The target is a DUF982 domain-containing protein from Mesorhizobium.

Target sequence: MYWSSKPLSVATAISGDIRNLMNTRQAFDLLNGHWRSERSDKRRSAKPACRQALNGSVPADVAGNAFIDAAREAHMLVDCANQ

Starting binder sequence: YASEREYRTWINAEKESEKAKEELIRSGKLSESGEAELREEVEDLKLFVKWLKAWLREKKREDREERRRRNQ

Co-folded model of the target and the binder:
């Protein structure tokens, strides 16, 4: 399964810039870097989810869903197309 | 079917890894810092397994709904 058919827009903790994430690698790098919240259950589950997807052990959509949960919990998920 | 079976396989493997790490911690053979690191890994695996189980339940629900539509 491919990553989301739309890029995910997230507000980064460093500058408040909006990033468009297109793949699992980009999501994993963000999880390991600057995150809005220091402790988050969803962030902690999303890290191994992305790691396992990059290893080919789980599908990329598993990692994508876990990352979305974490980003929503941390209020980093931007919904620009909200109707 | 095979997708659900694969997720069950991943869940079981992660749970076995979790149990093996917990047993190593309980053995008392690690240093305090080694124990702390492994305990943190166990907590991350527990959260990932919990997330996988919730995701599998939702996928099974979706698959049942699709199957019902096809059979009707």

All structures here, and all verdicts on whether a substitution helps, hurts or preserves binding, are computed rather than measured.

The first trial makes F48→K in the starting binder, replacing a helix 2 ring that rests against the target's P48 and A49. The mutant looks like a large step backward in predicted binding. No reliable complex emerges, probably because a charged lysine suits this nonpolar patch poorly. The starting design remains the template, the best so far.

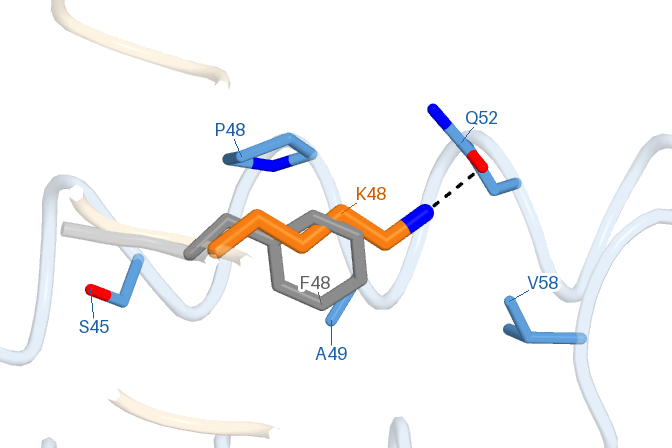
F48→K, with the old side chain in gray, the new one in orange and target residues S45, P48, A49, Q52 and V58 in blue. The close-ups each come from a single predicted structure, whose polar contacts are dashed; a bond that most other predictions lack is treated as absent in the text.

Trial 2 pairs W10→M on helix 1 with L47→Q on helix 2. W10 touches the target's V58 and P59, and L47 its D41, R44 and S45. When both enter the template, predicted binding improves. M10 additionally reaches target V62, Q47 forms a backbone hydrogen bond with target S45, and binder W51 gains contact with that serine. Either a flexible methionine among nonpolar neighbours or a glutamine among polar ones could be responsible. Both are carried forward.

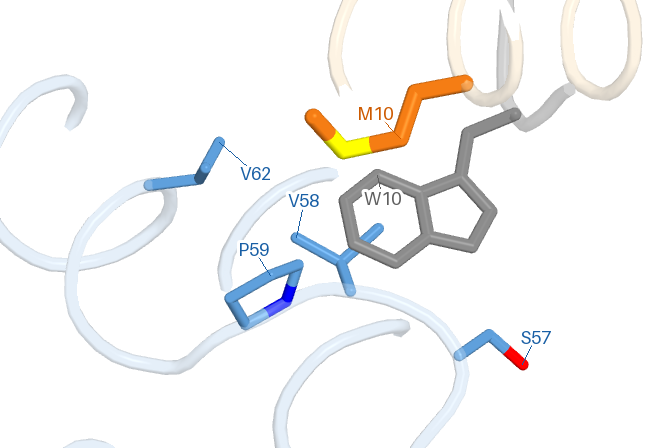
W10→M beside target S57, V58, P59 and V62.

Trial 3 revisits those positions and their contacts with M10→I and Q47→L. In this variant, the modelled interaction is preserved. I10 touches only target P59, the leucine regains its earlier contacts, and binder F48 picks up target S45. Both positions may be tolerant, or the effects may cancel. The template is unchanged.

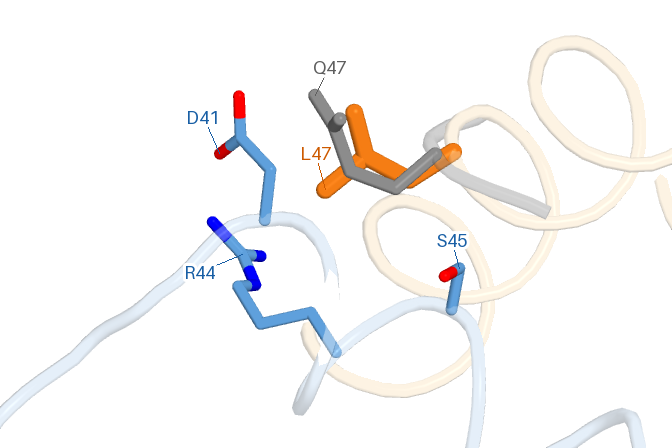
Q47→L beside target D41, R44 and S45.

Trial 4, E14→H, replaces a helix 1 glutamate that hydrogen bonds to target Q52. Once histidine is introduced, the design becomes a weaker predicted binder and is set aside. H14 keeps the bond and leans against Q52, but binder D44 loses its packing with target R44. The ring may shift how the binder sits.

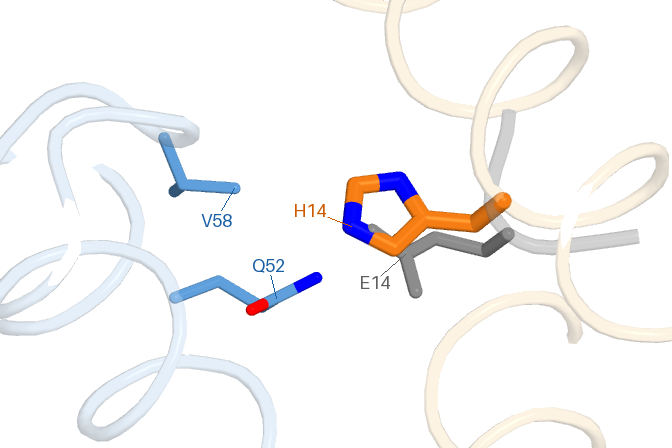
E14→H near target Q52 and V58.

Trial 5, Q47→R, alters the glutamine lying against target D41 and R44. The substitution undermines the computed interaction, so glutamine stays. R47 keeps the backbone bond with target S45 and forms a salt bridge with D41, but it also brings positive charge close to R44. That repulsion plausibly outweighs the bridge.

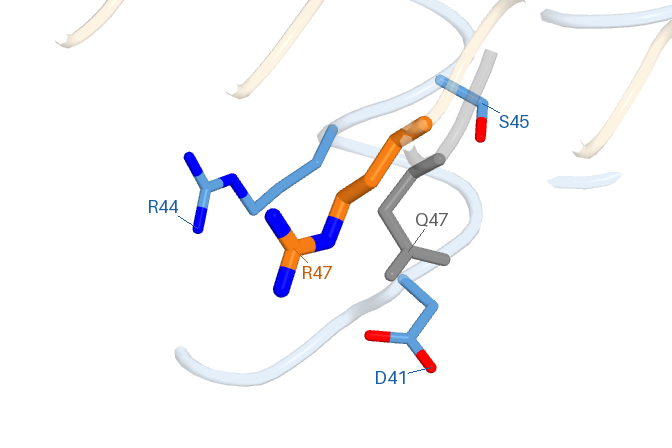
Q47→R among target D41, R44 and S45.

Trial 6 changes the same glutamine, Q47→E, and adds E40→D, shortening a helix 2 acid that pairs with target R44. With both in place, predicted binding stays level, and neither is kept. D40 retains the salt bridge. E47 sits near the like charge of target D41, a cost that neighbouring R44 may offset.

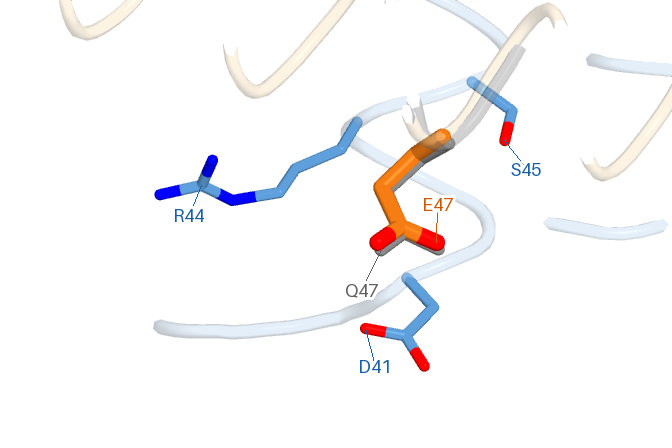
Q47→E among target D41, R44 and S45.

Trial 7, A2→Y, enlarges a binder loop residue that only grazes target D61 and V62. The mutant looks like a step backward in the prediction and is dropped. Y2 contacts target P59, D61 and V62 and hydrogen bonds to D61. However, binder Y7 and M10 lose target V62 and V58 respectively, and binder E40 loses its salt bridge. Accommodating the ring seems to disturb more useful contacts.

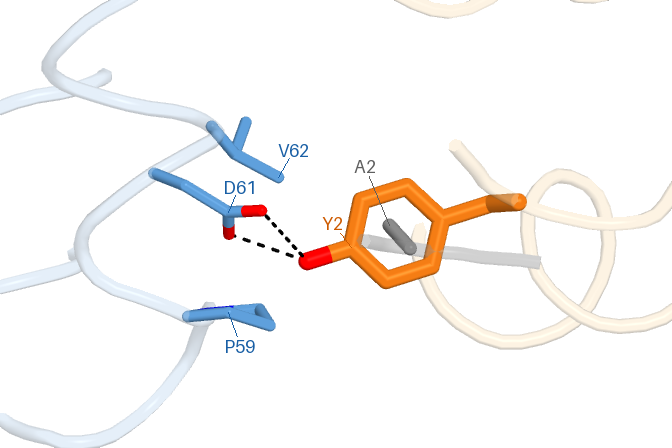
A2→Y near target P59, D61 and V62.

Trial 8 combines D44→W and W51→S on helix 2. D44 forms a salt bridge with target R44 and touches P48, while W51 covers target S45, V62, N65 and A66 and hydrogen bonds to D69. When these enter the template, predicted binding declines sharply, and neither is retained. The binder cannot be placed with confidence. The lost charge pair, the added bulk or the lost ring could each contribute.

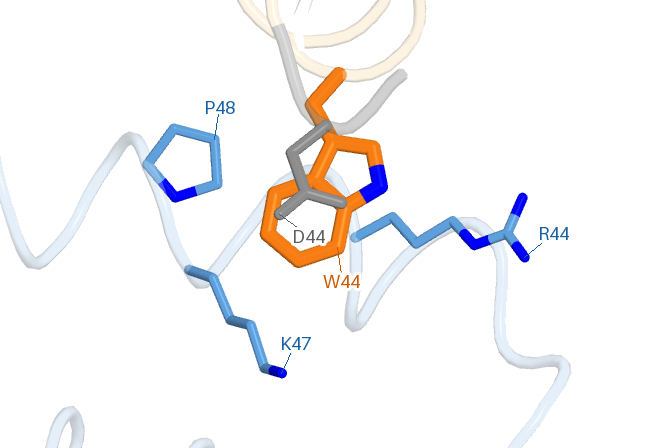
D44→W beside target R44, K47 and P48.

Trial 9, L45→G, removes a helix 2 side chain that touches target P48. In this variant, the computed interaction is maintained. G45 makes no consistent target contact, suggesting that the leucine contributes little. The template keeps L45.

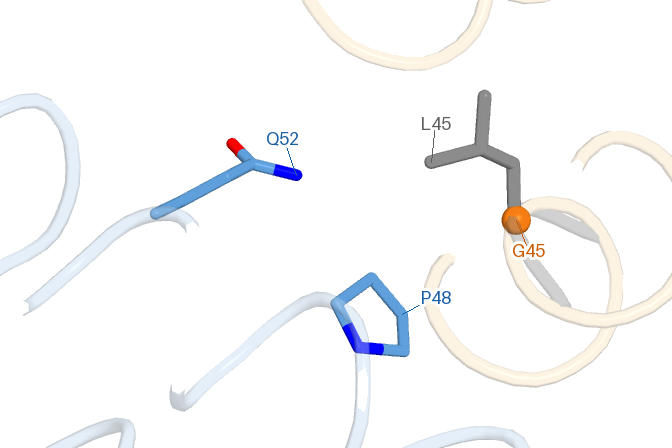
L45→G near target P48 and Q52.

Trial 10 makes E43→D and D44→Q. Both original acids touch target R44, with D44 supplying a salt bridge. Once they are replaced, the design is expected to bind more weakly, so the template stands. D43 now bridges to R44, but Q44 touches only target P48, and binder Q47 loses target D41. A bridge from the adjacent position appears to be an inadequate replacement.

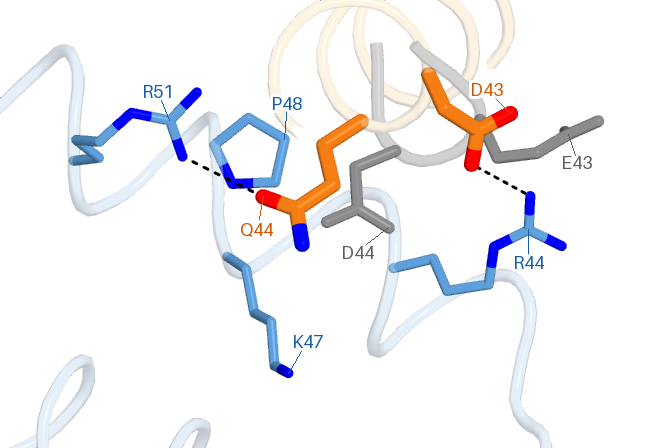
E43→D and D44→Q with target R44, K47, P48 and R51.

Trial 11 joins Y1→S, at a loop residue that brushes target D61, with W51→Q, at the ring spanning target S45, V62, N65, A66 and D69. The pair reinforces the modelled interaction and enters the template. S1 remains marginal, while Q51 hydrogen bonds to target K42. Binder W55 gains target A66, binder Q47 trades its backbone bond with S45 for packing, and binder Y7 loses target V62. A smaller polar residue at 51 may let the helix settle better, though neither substitution is tested alone.

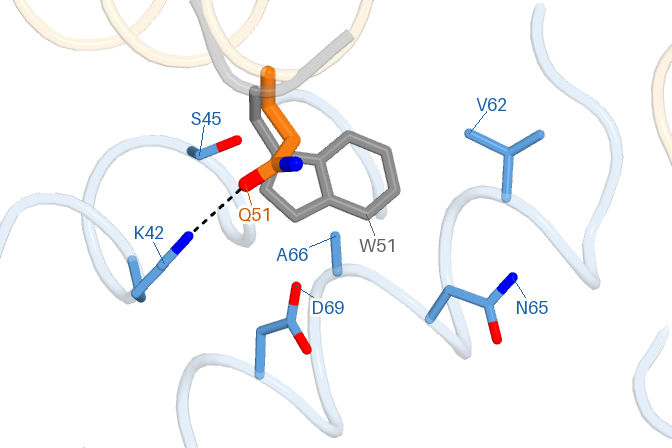
W51→Q among target K42, S45, V62, N65, A66 and D69.

Trial 12 combines E14→N, at the partner of target Q52, with W55→Q, at a helix 2 ring lying over target N65 and A66. With both in place, predicted binding falls steeply, and the template is retained. No dependable binding arrangement is found, so contacts cannot show which substitution is responsible.

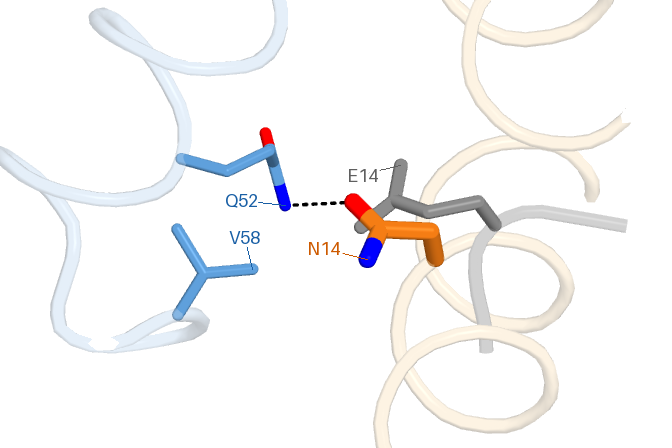
E14→N, one of the paired substitutions, near target Q52 and V58.

Trial 13 tests E14→N alone, where the glutamate both bonds to and rests against target Q52. This mutant looks like an improvement in predicted binding and becomes the template. N14 keeps the hydrogen bond, binder Q51 switches from target K42 to S45 and D69, and binder F48 loses target V58. The short amide may allow a better fit elsewhere. This also implicates W55→Q in the preceding loss.

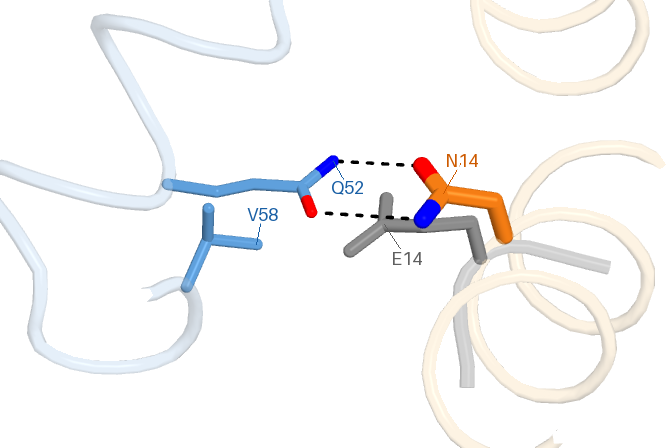
E14→N alone, near target Q52 and V58.

Trial 14, W55→K, replaces the ring covering target N65 and A66. When lysine enters the template, computed binding declines severely, with no trustworthy placement of the binder. Neither lysine nor glutamine seems able to stand in for the broad, flat surface of tryptophan, which stays.

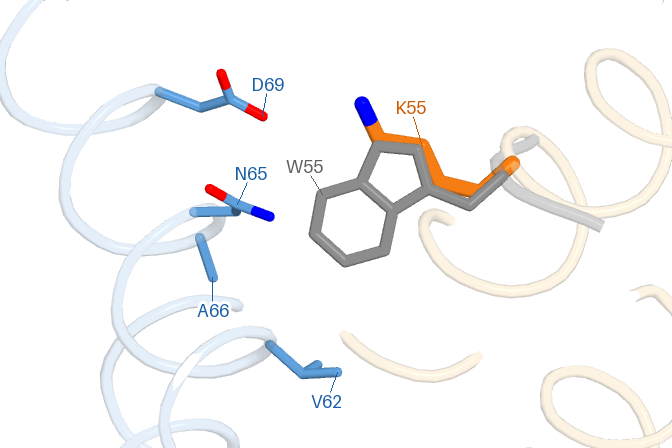
W55→K beside target V62, N65, A66 and D69.

Trial 15 couples E40→R, at an acid paired with target R44, to F48→Y, at the ring touching target P48, A49 and V62. In this variant, the predicted interaction is greatly weakened, and both are dropped. R40 has no lasting target contact. Y48 loses V62 and hydrogen bonds to target Q52, while binder Q51 swaps its bond to target S45 for one to K42. Charge reversal, a hydroxyl at a nonpolar patch, or both may explain the loss.

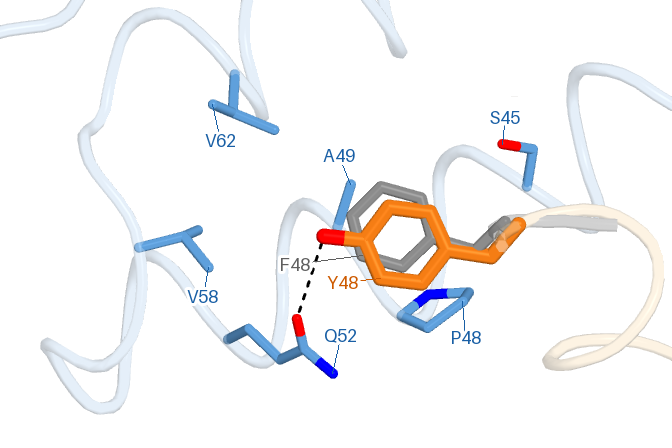
F48→Y among target S45, P48, A49, Q52, V58 and V62.

Trial 16 makes S1→N and Q51→M. S1 skims target D61, and Q51 hydrogen bonds to target S45 and D69. Once both are introduced, the design becomes a much weaker predicted binder and is not kept. It has no well-defined binding position. The likelier cause is methionine's inability to reproduce those bonds, although it is not tested separately.

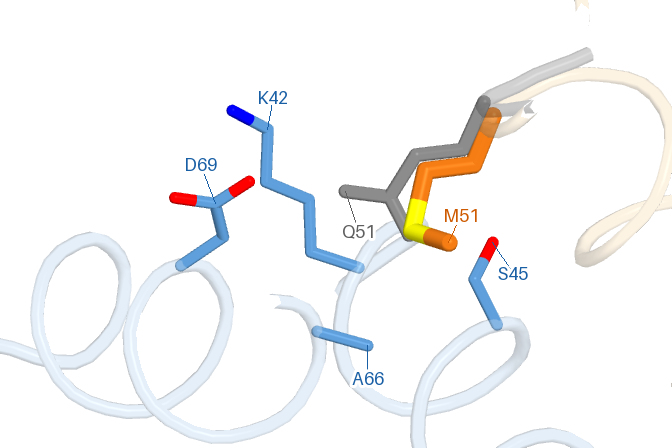
Q51→M beside target K42, S45, A66 and D69.

Trial 17 tests D44→Q alone, neutralizing the acid that bridges to target R44 and touches P48. The substitution badly undermines the modelled interaction. Q44 touches target R44, K47 and P48 and hydrogen bonds to R51, but the salt bridge is gone. Binder L45 also loses target P48, and binder Q51 its bonds to target S45 and D69. The charge pair probably helps hold helix 2 in position, and D44 stays.

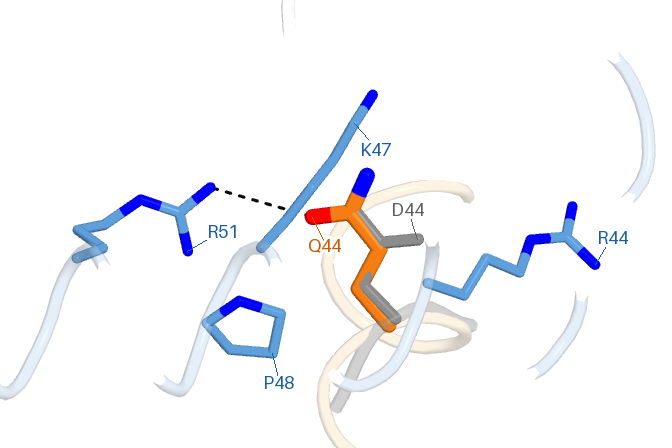
D44→Q with target R44, K47, P48 and R51.

The best design overall is that of trial 13, carrying Y1→S, W10→M, E14→N, L47→Q and W51→Q. It is predicted to bind far better than the start, with a confidently modelled interface.

Final binder sequence: SASEREYRTMINANKESEKAKEELIRSGKLSESGEAELREEVEDLKQFVKQLKAWLREKKREDREERRRRNQ

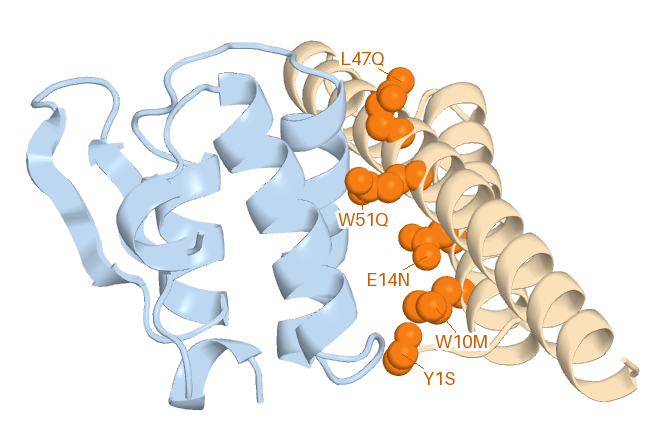
The final complex, with the target in pale blue, the binder in pale orange and side chains that differ from the start as orange spheres.

The predictions favor an interface carried mainly by binder helix 2: phenylalanine at 48 against target P48, A49 and V62, tryptophan at 55 over target N65 and A66, and aspartate at 44 paired with target R44, probably supported by an acid at 40. At binder position 51 they favor glutamine, bonding to target S45 and D69, though that evidence comes from paired substitutions. On helix 1, they favor asparagine at 14 facing target Q52, and accept methionine or isoleucine at 10. Binder position 47 appears to tolerate glutamine, leucine or glutamate, and the side chain at 45 looks dispensable.

On the binder, the predictions disfavor lysine at 48 or 55, glutamine at 44, arginine at 47, histidine at 14 and tyrosine at 2. Arginine at 40, tyrosine at 48, and serine or methionine at 51 are suspect but never isolated. An extra hydrogen bond or salt bridge is no guarantee of better predicted binding, especially when established contacts are lost along the way.